# Editing a minibinder against a Gemmatimonas response regulator

The target was an OmpR family two-component response regulator from Gemmatimonas.

Target sequence: MEALVVDDDPAVVAWIARLLREDGWHVHVAASVREALLMIHRTPIQVAIVDFELPDGLGTEAVQSLRKTVPDAAILMLSGYSDDDAVVNGLMAGADDFMHKPVSASVLRARIAAVLRRHTMPDRLTVGDLRLDRQSRKLAGTNGEVQLTAKEFQLLATLMGRPGEVVARATLLADVWGYDFDPGTSVLDVALSRIRQKVSSVSAQSTIVSVRNVGVQITSH

Starting binder: RRELEREVREVNMRLGREAGVPEEDVEAFLEDIFRYGDIEDIRFLLELSPANLKELVENFVERRR

This is the structural model for those sequences.
């Protein structure tokens, strides 16, 4: 498992590299955009900690290159204080998270773990007789299979990744539609009606249940 | 998109009359989905039964109270 630390400050590199090595990563270091690009080209980097400002340019160039080369890489940027445009530009370049320096080891470790959880979604999810395939977006059950749209897949995968758990309405609206609050819309209810019909078409034992004032769960008997 | 919304409105206003749902409630529900939904959400509205539409509209009205 290969990690890359891109920062021209030797003290920052040293402590981040130590943190990552303690967690079992094989750590590569670069002090410039050019060095980072060479390393990205030669090694499949799975975790990268990239400084925004480097001697020969902006770290966003390395971020863009890594995202193109390893689409599922965990990419976190560190930024000097007081630069909101740097944060926006890093997100647009493909970084998963941004942190202002200084950052504690416990916070950095937690942020890396959170990003890795998002990028390691299973290729297949199973709840009862239901099987969901990420690549084909097909839902299969005892009674057949059905094709899902991208949104249907996203919604159902969220529920099937937490089987038996009631997922809050606000969480589903945020994760699937990108709303950071509940606008009182029925789009979730429409999508649930849609996937309920598809689930019932392939399974007699699995169903999607709305829990009044709490959320939504998928269950199997 | 505009043609799809016109068709969706025509179909669901008819289904609402079949299900005994007030036209004003159907219209408000459709405007909510047109505002907040994407093309997949809107297209699905063509596949509703009268019972499905009634349930969705009644839940929409109840949530806004």
């Amino acid at each position: 498992m290969e990690a890359l630390v891109v920062d021209d400050d030797p003290a920052v590199v040293a402590w981040i590299a130590r943190l990552l090595r303690e967690d079992g990563w094989h750590v590569h270091v670069a002090a410039s955009v050019r060095e980072a690009l060479l390393m990205i080209h030669r090694t499949p980097i799975q975790v990268a900690i990239v400084d925004f400002e480097l001697p020969d340019g902006l770290g966003t160039e390395a971020v863009q290159s890594l995202r193109k080369t390893v689409p599922d890489a965990a990419i976190l940027m560190l930024s000097g204080y007081s630069d909101d445009d740097a944060v926006v530009n890093g997100l647009m370049a493909g970084a998963d998270d941004f942190m202002h320096k200084p950052v504690s080891a416990s916070v950095l470790r937690a942020r890396i773990a959170a990003v890795l959880r998002r990028h390691t979604m299973p290729d297949r999810l199973t709840v009862g007789d239901l099987r969901l395939d990420r690549q084909s977006r097909k839902l299969a059950g005892t009674n057949g299979e059905v094709q899902l749209t991208a949104k249907e897949f996203q919604l159902l995968a969220t529920l099937m990744g937490r089987p038996g758990e009631v997922v809050a309405r606000a969480t589903l609206l945020a994760d699937v539609w990108g709303y950071d609050f509940d606008p009182g819309t029925s789009v979730l209810d429409v999508a649930l009606s849609r996937i309920r019909q598809k689930v019932s078409s392939v399974s007699a034992q699995s169903t999607i249940v709305s829990v009044r004032n709490v959320g939504v769960q998928i269950t199997s008997h | 998109r505009r043609e799809l919304e016109r068709e969706v409105r025509e179909v669901n206003m008819r289904l609402g009359r079949e299900a005994g749902v007030p036209e004003e409630d159907v219209e408000a529900f459709l405007e909510d989905i047109f505002r907040y939904g994407d093309i997949e959400d809107i297209r699905f509205l063509l596949e509703l039964s009268p019972a499905n539409l009634k349930e969705l509209v009644e839940n929409f009205v109840e949530r806004r109270r």

All structures and outcomes here are computed predictions, not experimental measurements.

## 1. L56E

Scoring L56E suggested poorer binding, so the starting binder remained the working design. In helix 4, leucine had rested against the target's D189 and V190, whereas glutamate hydrogen-bonded to target S193. Trading nonpolar packing for a charge near acidic D189 probably hurt, and the binder's D41 also lost its links to target K151 and W177.

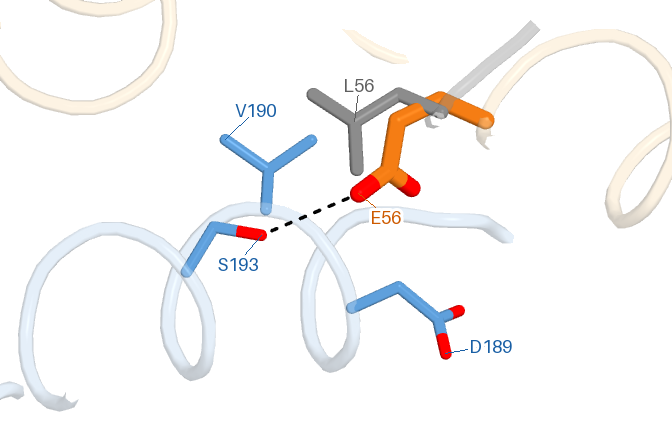
L56E, with the old side chain gray, the new one orange and target D189, V190 and S193 blue. Here and below, any dashes link polar atoms that lie close in one sampled model; a bond that most other predictions lack is treated as absent in the text.

## 2. R63K

R63K seemed to leave predicted affinity intact and was not kept. Like arginine, lysine at this helix 4 position formed a salt bridge with target D189 and a hydrogen bond to S186, suggesting that either positive side chain can serve.

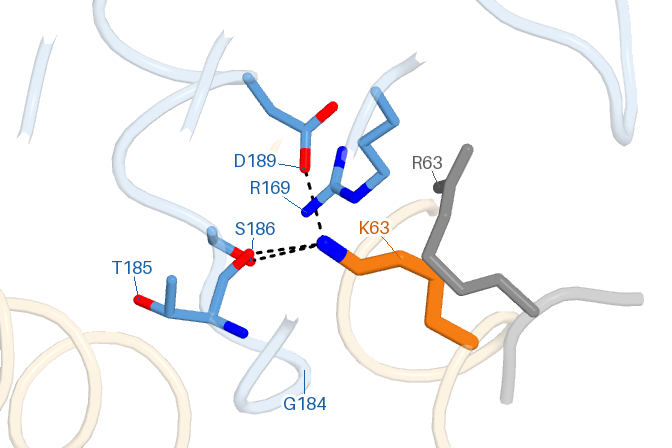
R63K with target R169, G184, T185, S186 and D189.

## 3. E18K/E47K/N52E/E55R

Introduced together, E18K/E47K/N52E/E55R were a predicted improvement for binding, and this candidate became the working design. Only N52, in helix 4, had made a steady contact, and its hydrogen bond to target Q197 dwindled to a graze with glutamate. The contacts did not explain the gain.

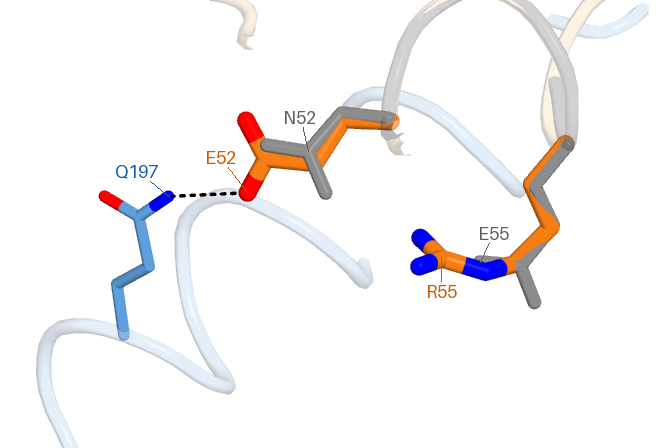
N52E and E55R with target Q197, the old binder overlaid on the new pose.

## 4. D41M

The D41M variant lost predicted affinity and was dropped. In helix 3, aspartate had touched target V190 and paired with R194. Methionine lay against target V187, V190 and A191 but could form no salt bridge, and the one between binder D38 and target K151 also vanished. Extra packing apparently could not replace those charge pairs.

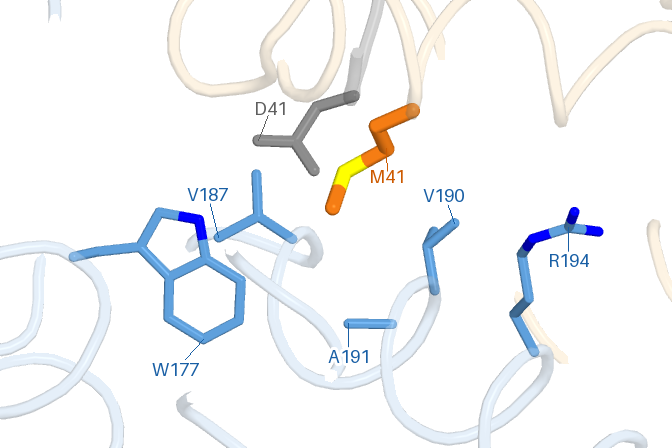
D41M with target W177, V187, V190, A191 and R194.

## 5. F44D

Scoring F44D suggested better binding, and the edit was carried forward. The helix 3 phenylalanine had covered target S193, R194 and Q197, while aspartate leaned on R194 alone, close to acidic E152. Elsewhere, binder Y36, E40 and D41 gained hydrogen bonds to target Y179, T149 and W177, respectively, though D41 lost its salt bridge to target R194. The smaller side chain may have let the binder settle more favorably.

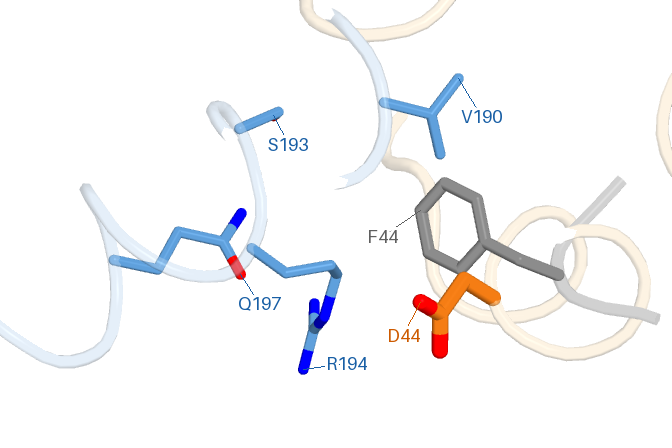
F44D with target V190, S193, R194 and Q197.

## 6. F29Y/D32Y/E52N

F29Y/D32Y/E52N seemed to diminish predicted affinity sharply and was discarded. Binder F29 had nestled against target S186 and V190, D32 had hydrogen-bonded to target T185 and the S186 backbone, and E52 to target S193 and Q197. The candidate could not be placed reliably, so its new contacts were unknown.

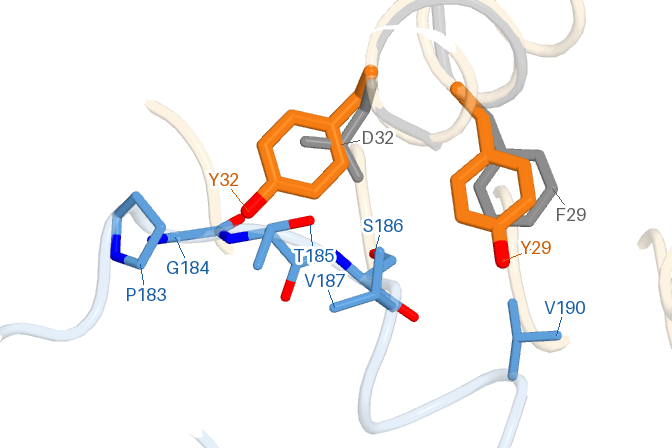
F29Y and D32Y overlaid on the earlier pose, with target P183 through V187 and V190.

## 7. D32L/Y36H/D41P/E62K

In this binder, D32L/Y36H/D41P/E62K was a large setback for predicted binding and was rejected. No trustworthy pose emerged. Leucine could not supply D32's side-chain hydrogen bonds, and histidine replaced a tyrosine lying against target Y179, P183 and T185. The other edits removed the acids paired with target K151 and R212, and proline may have distorted helix 3. Any of these could have contributed.

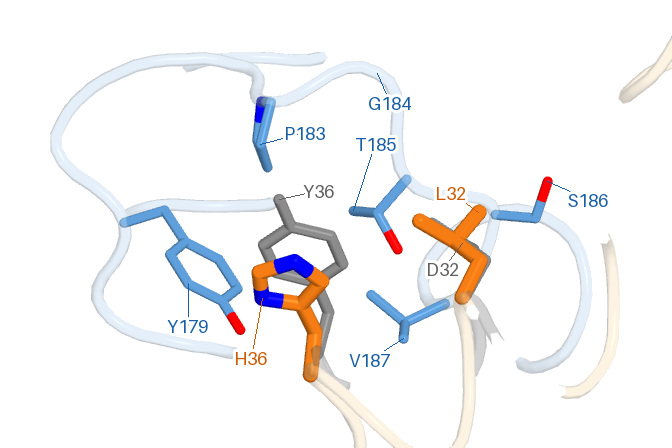
Y36H and D32L overlaid on the earlier pose, with target Y179 and P183 through V187.

## 8. D32T/Y36N/K47Y

The D32T/Y36N/K47Y variant lost much of its predicted affinity and was set aside. Binder D32 and Y36 had held the target loop around T185, while binder K47 had leaned on target R194. Disturbing both loop contacts was a plausible cause, but the new pose was too uncertain to tell.

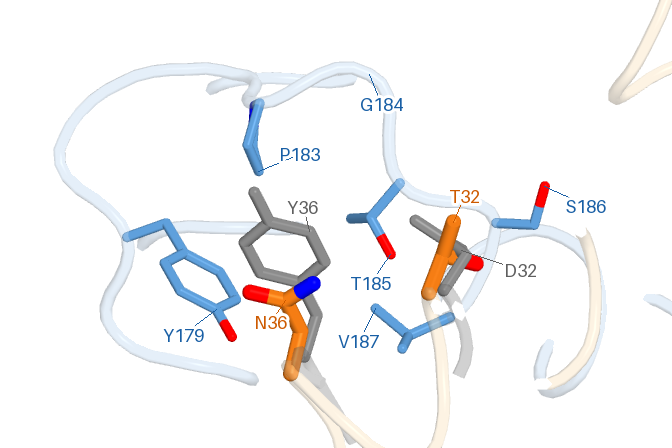
Y36N and D32T overlaid on the earlier pose, with target Y179 and P183 through V187.

## 9. E40Y

Scoring E40Y pointed to poorer binding, so glutamate stayed. From helix 3, it had hydrogen-bonded to target T149 and rested against K151. Tyrosine instead met target V87 and L91, a nonpolar patch that apparently did not make up for the polar site it left.

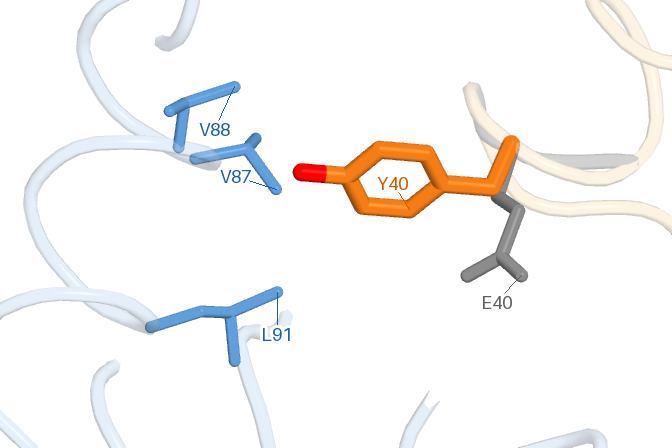
E40Y with target V87, V88 and L91, the old binder overlaid on the new pose.

## 10. N12I/I39E/N59E

N12I/I39E/N59E seemed to enhance predicted affinity, and all three edits entered the working design. None of the old residues had touched the target consistently, nor did I12. The new E39 and E59 sat near the target's acidic D84 and D189, respectively, which would ordinarily be unfavorable. The contacts left this gain unexplained.

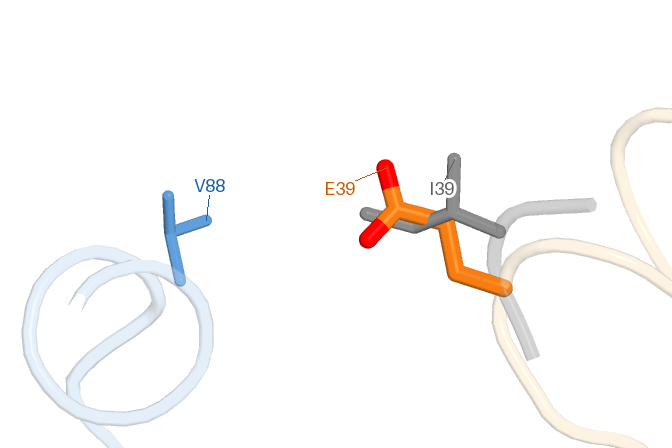
I39E with target V88.

## 11. D32N/D38S/K47E/L48F

Introduced together, D32N/D38S/K47E/L48F were a major setback for computed binding and were not retained. Asparagine preserved D32's hydrogen bonds, E47 still lay against target R194, and F48 spread over target V190, S193 and R194, where leucine had only brushed S193. Serine, however, lost the salt bridge from binder loop residue D38 to target K151, one possible cause of the decline.

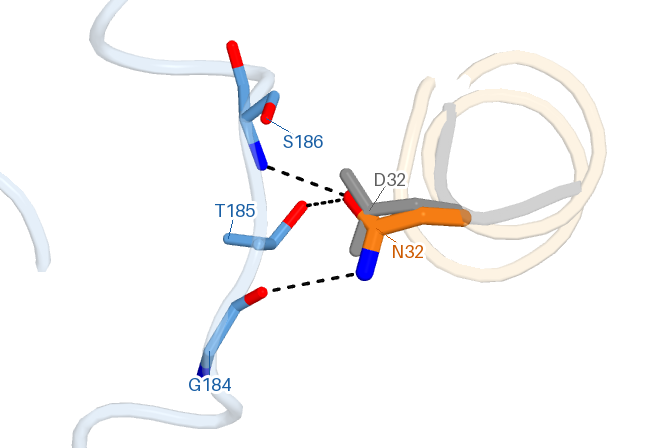
D32N with target G184, T185 and S186, the old binder overlaid on the new pose.

## 12. L48M/L56F/R63K

The L48M/L56F/R63K variant lost a great deal of predicted affinity and was dropped. Like the leucine before it, M48 hardly reached the target. F56 kept contact with target V190 but exchanged D189 for S193, while binder K63 retained the salt bridge to target D189. Since R63K alone had been neutral in an earlier design, the leucine replacements or the combination seemed likelier causes.

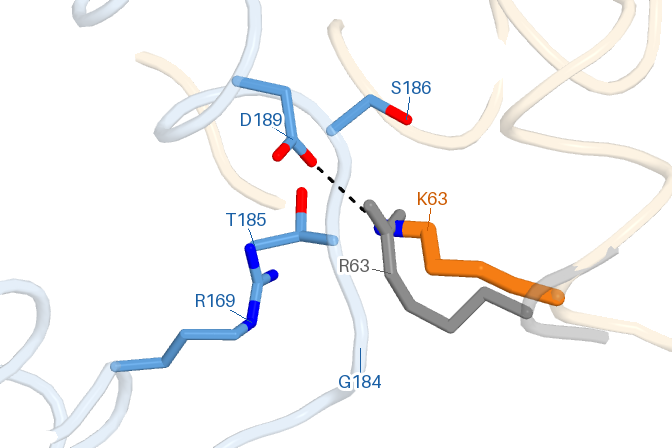
R63K with target R169, G184, T185, S186 and D189.

## 13. R1E/Y36W/E52D/E62I

Scoring R1E/Y36W/E52D/E62I suggested roughly unchanged binding, and the working design stood. Tryptophan preserved Y36's contacts and added target F181. Meanwhile, D52 hydrogen-bonded to target Q197 but no longer S193, I62 gave up the salt bridge to target R212, and position 1 still made no lasting contact. Gains and losses may have canceled.

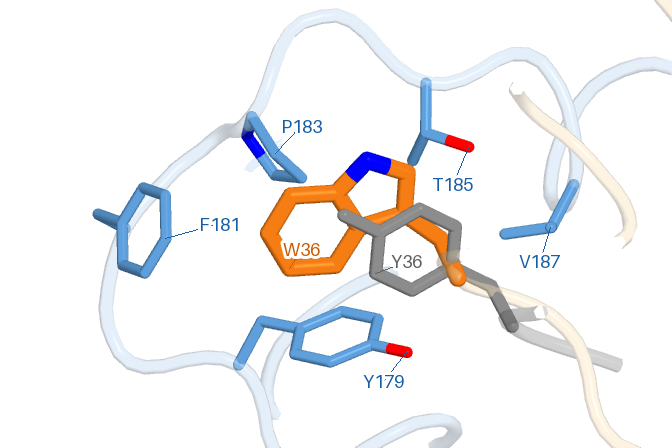
Y36W with target Y179, F181, P183, T185 and V187.

## 14. Y36K/E40G/L48W/E52Q

Y36K/E40G/L48W/E52Q seemed to diminish modelled affinity severely and was discarded. It removed the ring beside target Y179 and the acids bonded to target T149, S193 and Q197, while adding bulk to a binder loop. Glycine may also have loosened helix 3, but without a reliable pose the cause remained open.

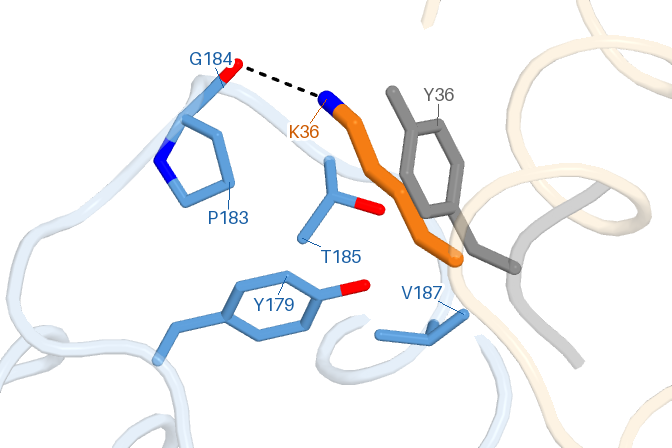
Y36K with target Y179, P183, G184, T185 and V187.

## 15. R1K/I33Q/Y36I/R55N

In this binder, R1K/I33Q/Y36I/R55N was a predicted setback for binding and was not adopted. In helix 2, Q33 swapped packing against target S186 for hydrogen bonds, while I36 kept tyrosine's partners and added target V187. Neither K1 nor N55 engaged the target steadily. The cost of taking a polar glutamine out of water may have contributed, as may binder E40's lost packing against target T149 and K151.

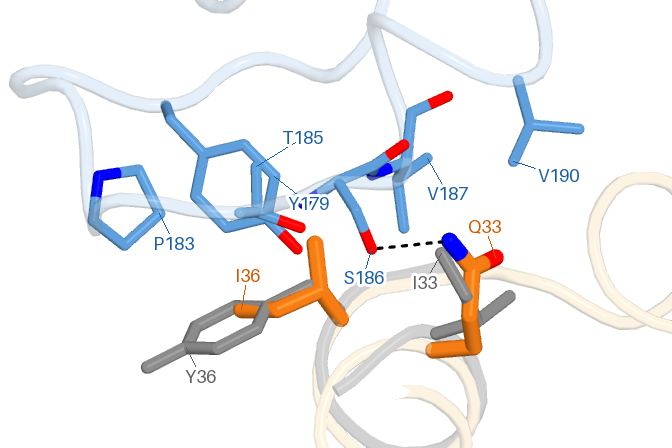
Y36I and I33Q with target Y179, P183, T185, S186, V187 and V190.

## The final design

Candidate 10 was the best overall, carrying N12I/E18K/I39E/F44D/E47K/N52E/E55R/N59E. Its predicted binding was far better than the starting binder's, and its interface was modelled with confidence.

Final binder: RRELEREVREVIMRLGRKAGVPEEDVEAFLEDIFRYGDEEDIRDLLKLSPAELKRLVEEFVERRR

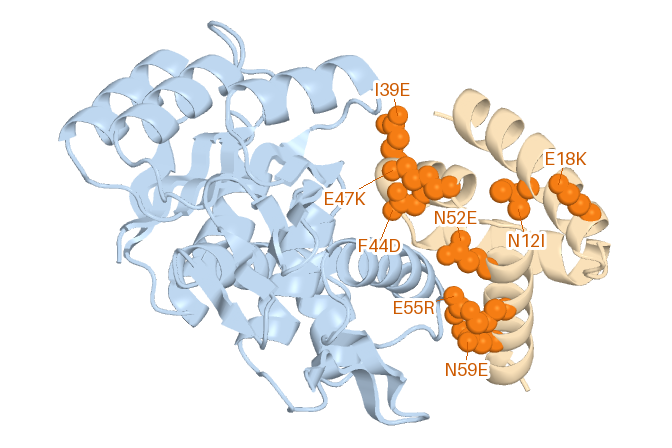
The final complex, with the target pale blue, the binder pale orange and side chains that differ from the start as orange spheres.

## What this target wants from a binder

The predictions favored nonpolar side chains against the target helix spanning S186 to V190, supplied by binder F29, I33, L45 and L56. Beside them, binder D32 provided hydrogen bonds and Y36 covered the target loop from Y179 to T185. A large aromatic looked preferable at position 36: the tryptophan candidate held level while those with other replacements fell, though always alongside further edits.

Around this patch, the predictions favored acids at binder positions 38, 40 and 41, facing target T149, K151 and W177, and aspartate over phenylalanine at 44. Binder position 63 accepted arginine or lysine opposite target D189. Binder E52 and E62 added polar links whose individual value was not isolated.

The clearest things to avoid were an acid at binder position 56 and bulky, less polar replacements at 40 or 41. Every candidate that changed D32 also fared far worse, though none changed it alone. Overall, the predictions favored keeping the polar contacts around target K151 over trading them for more hydrophobic packing.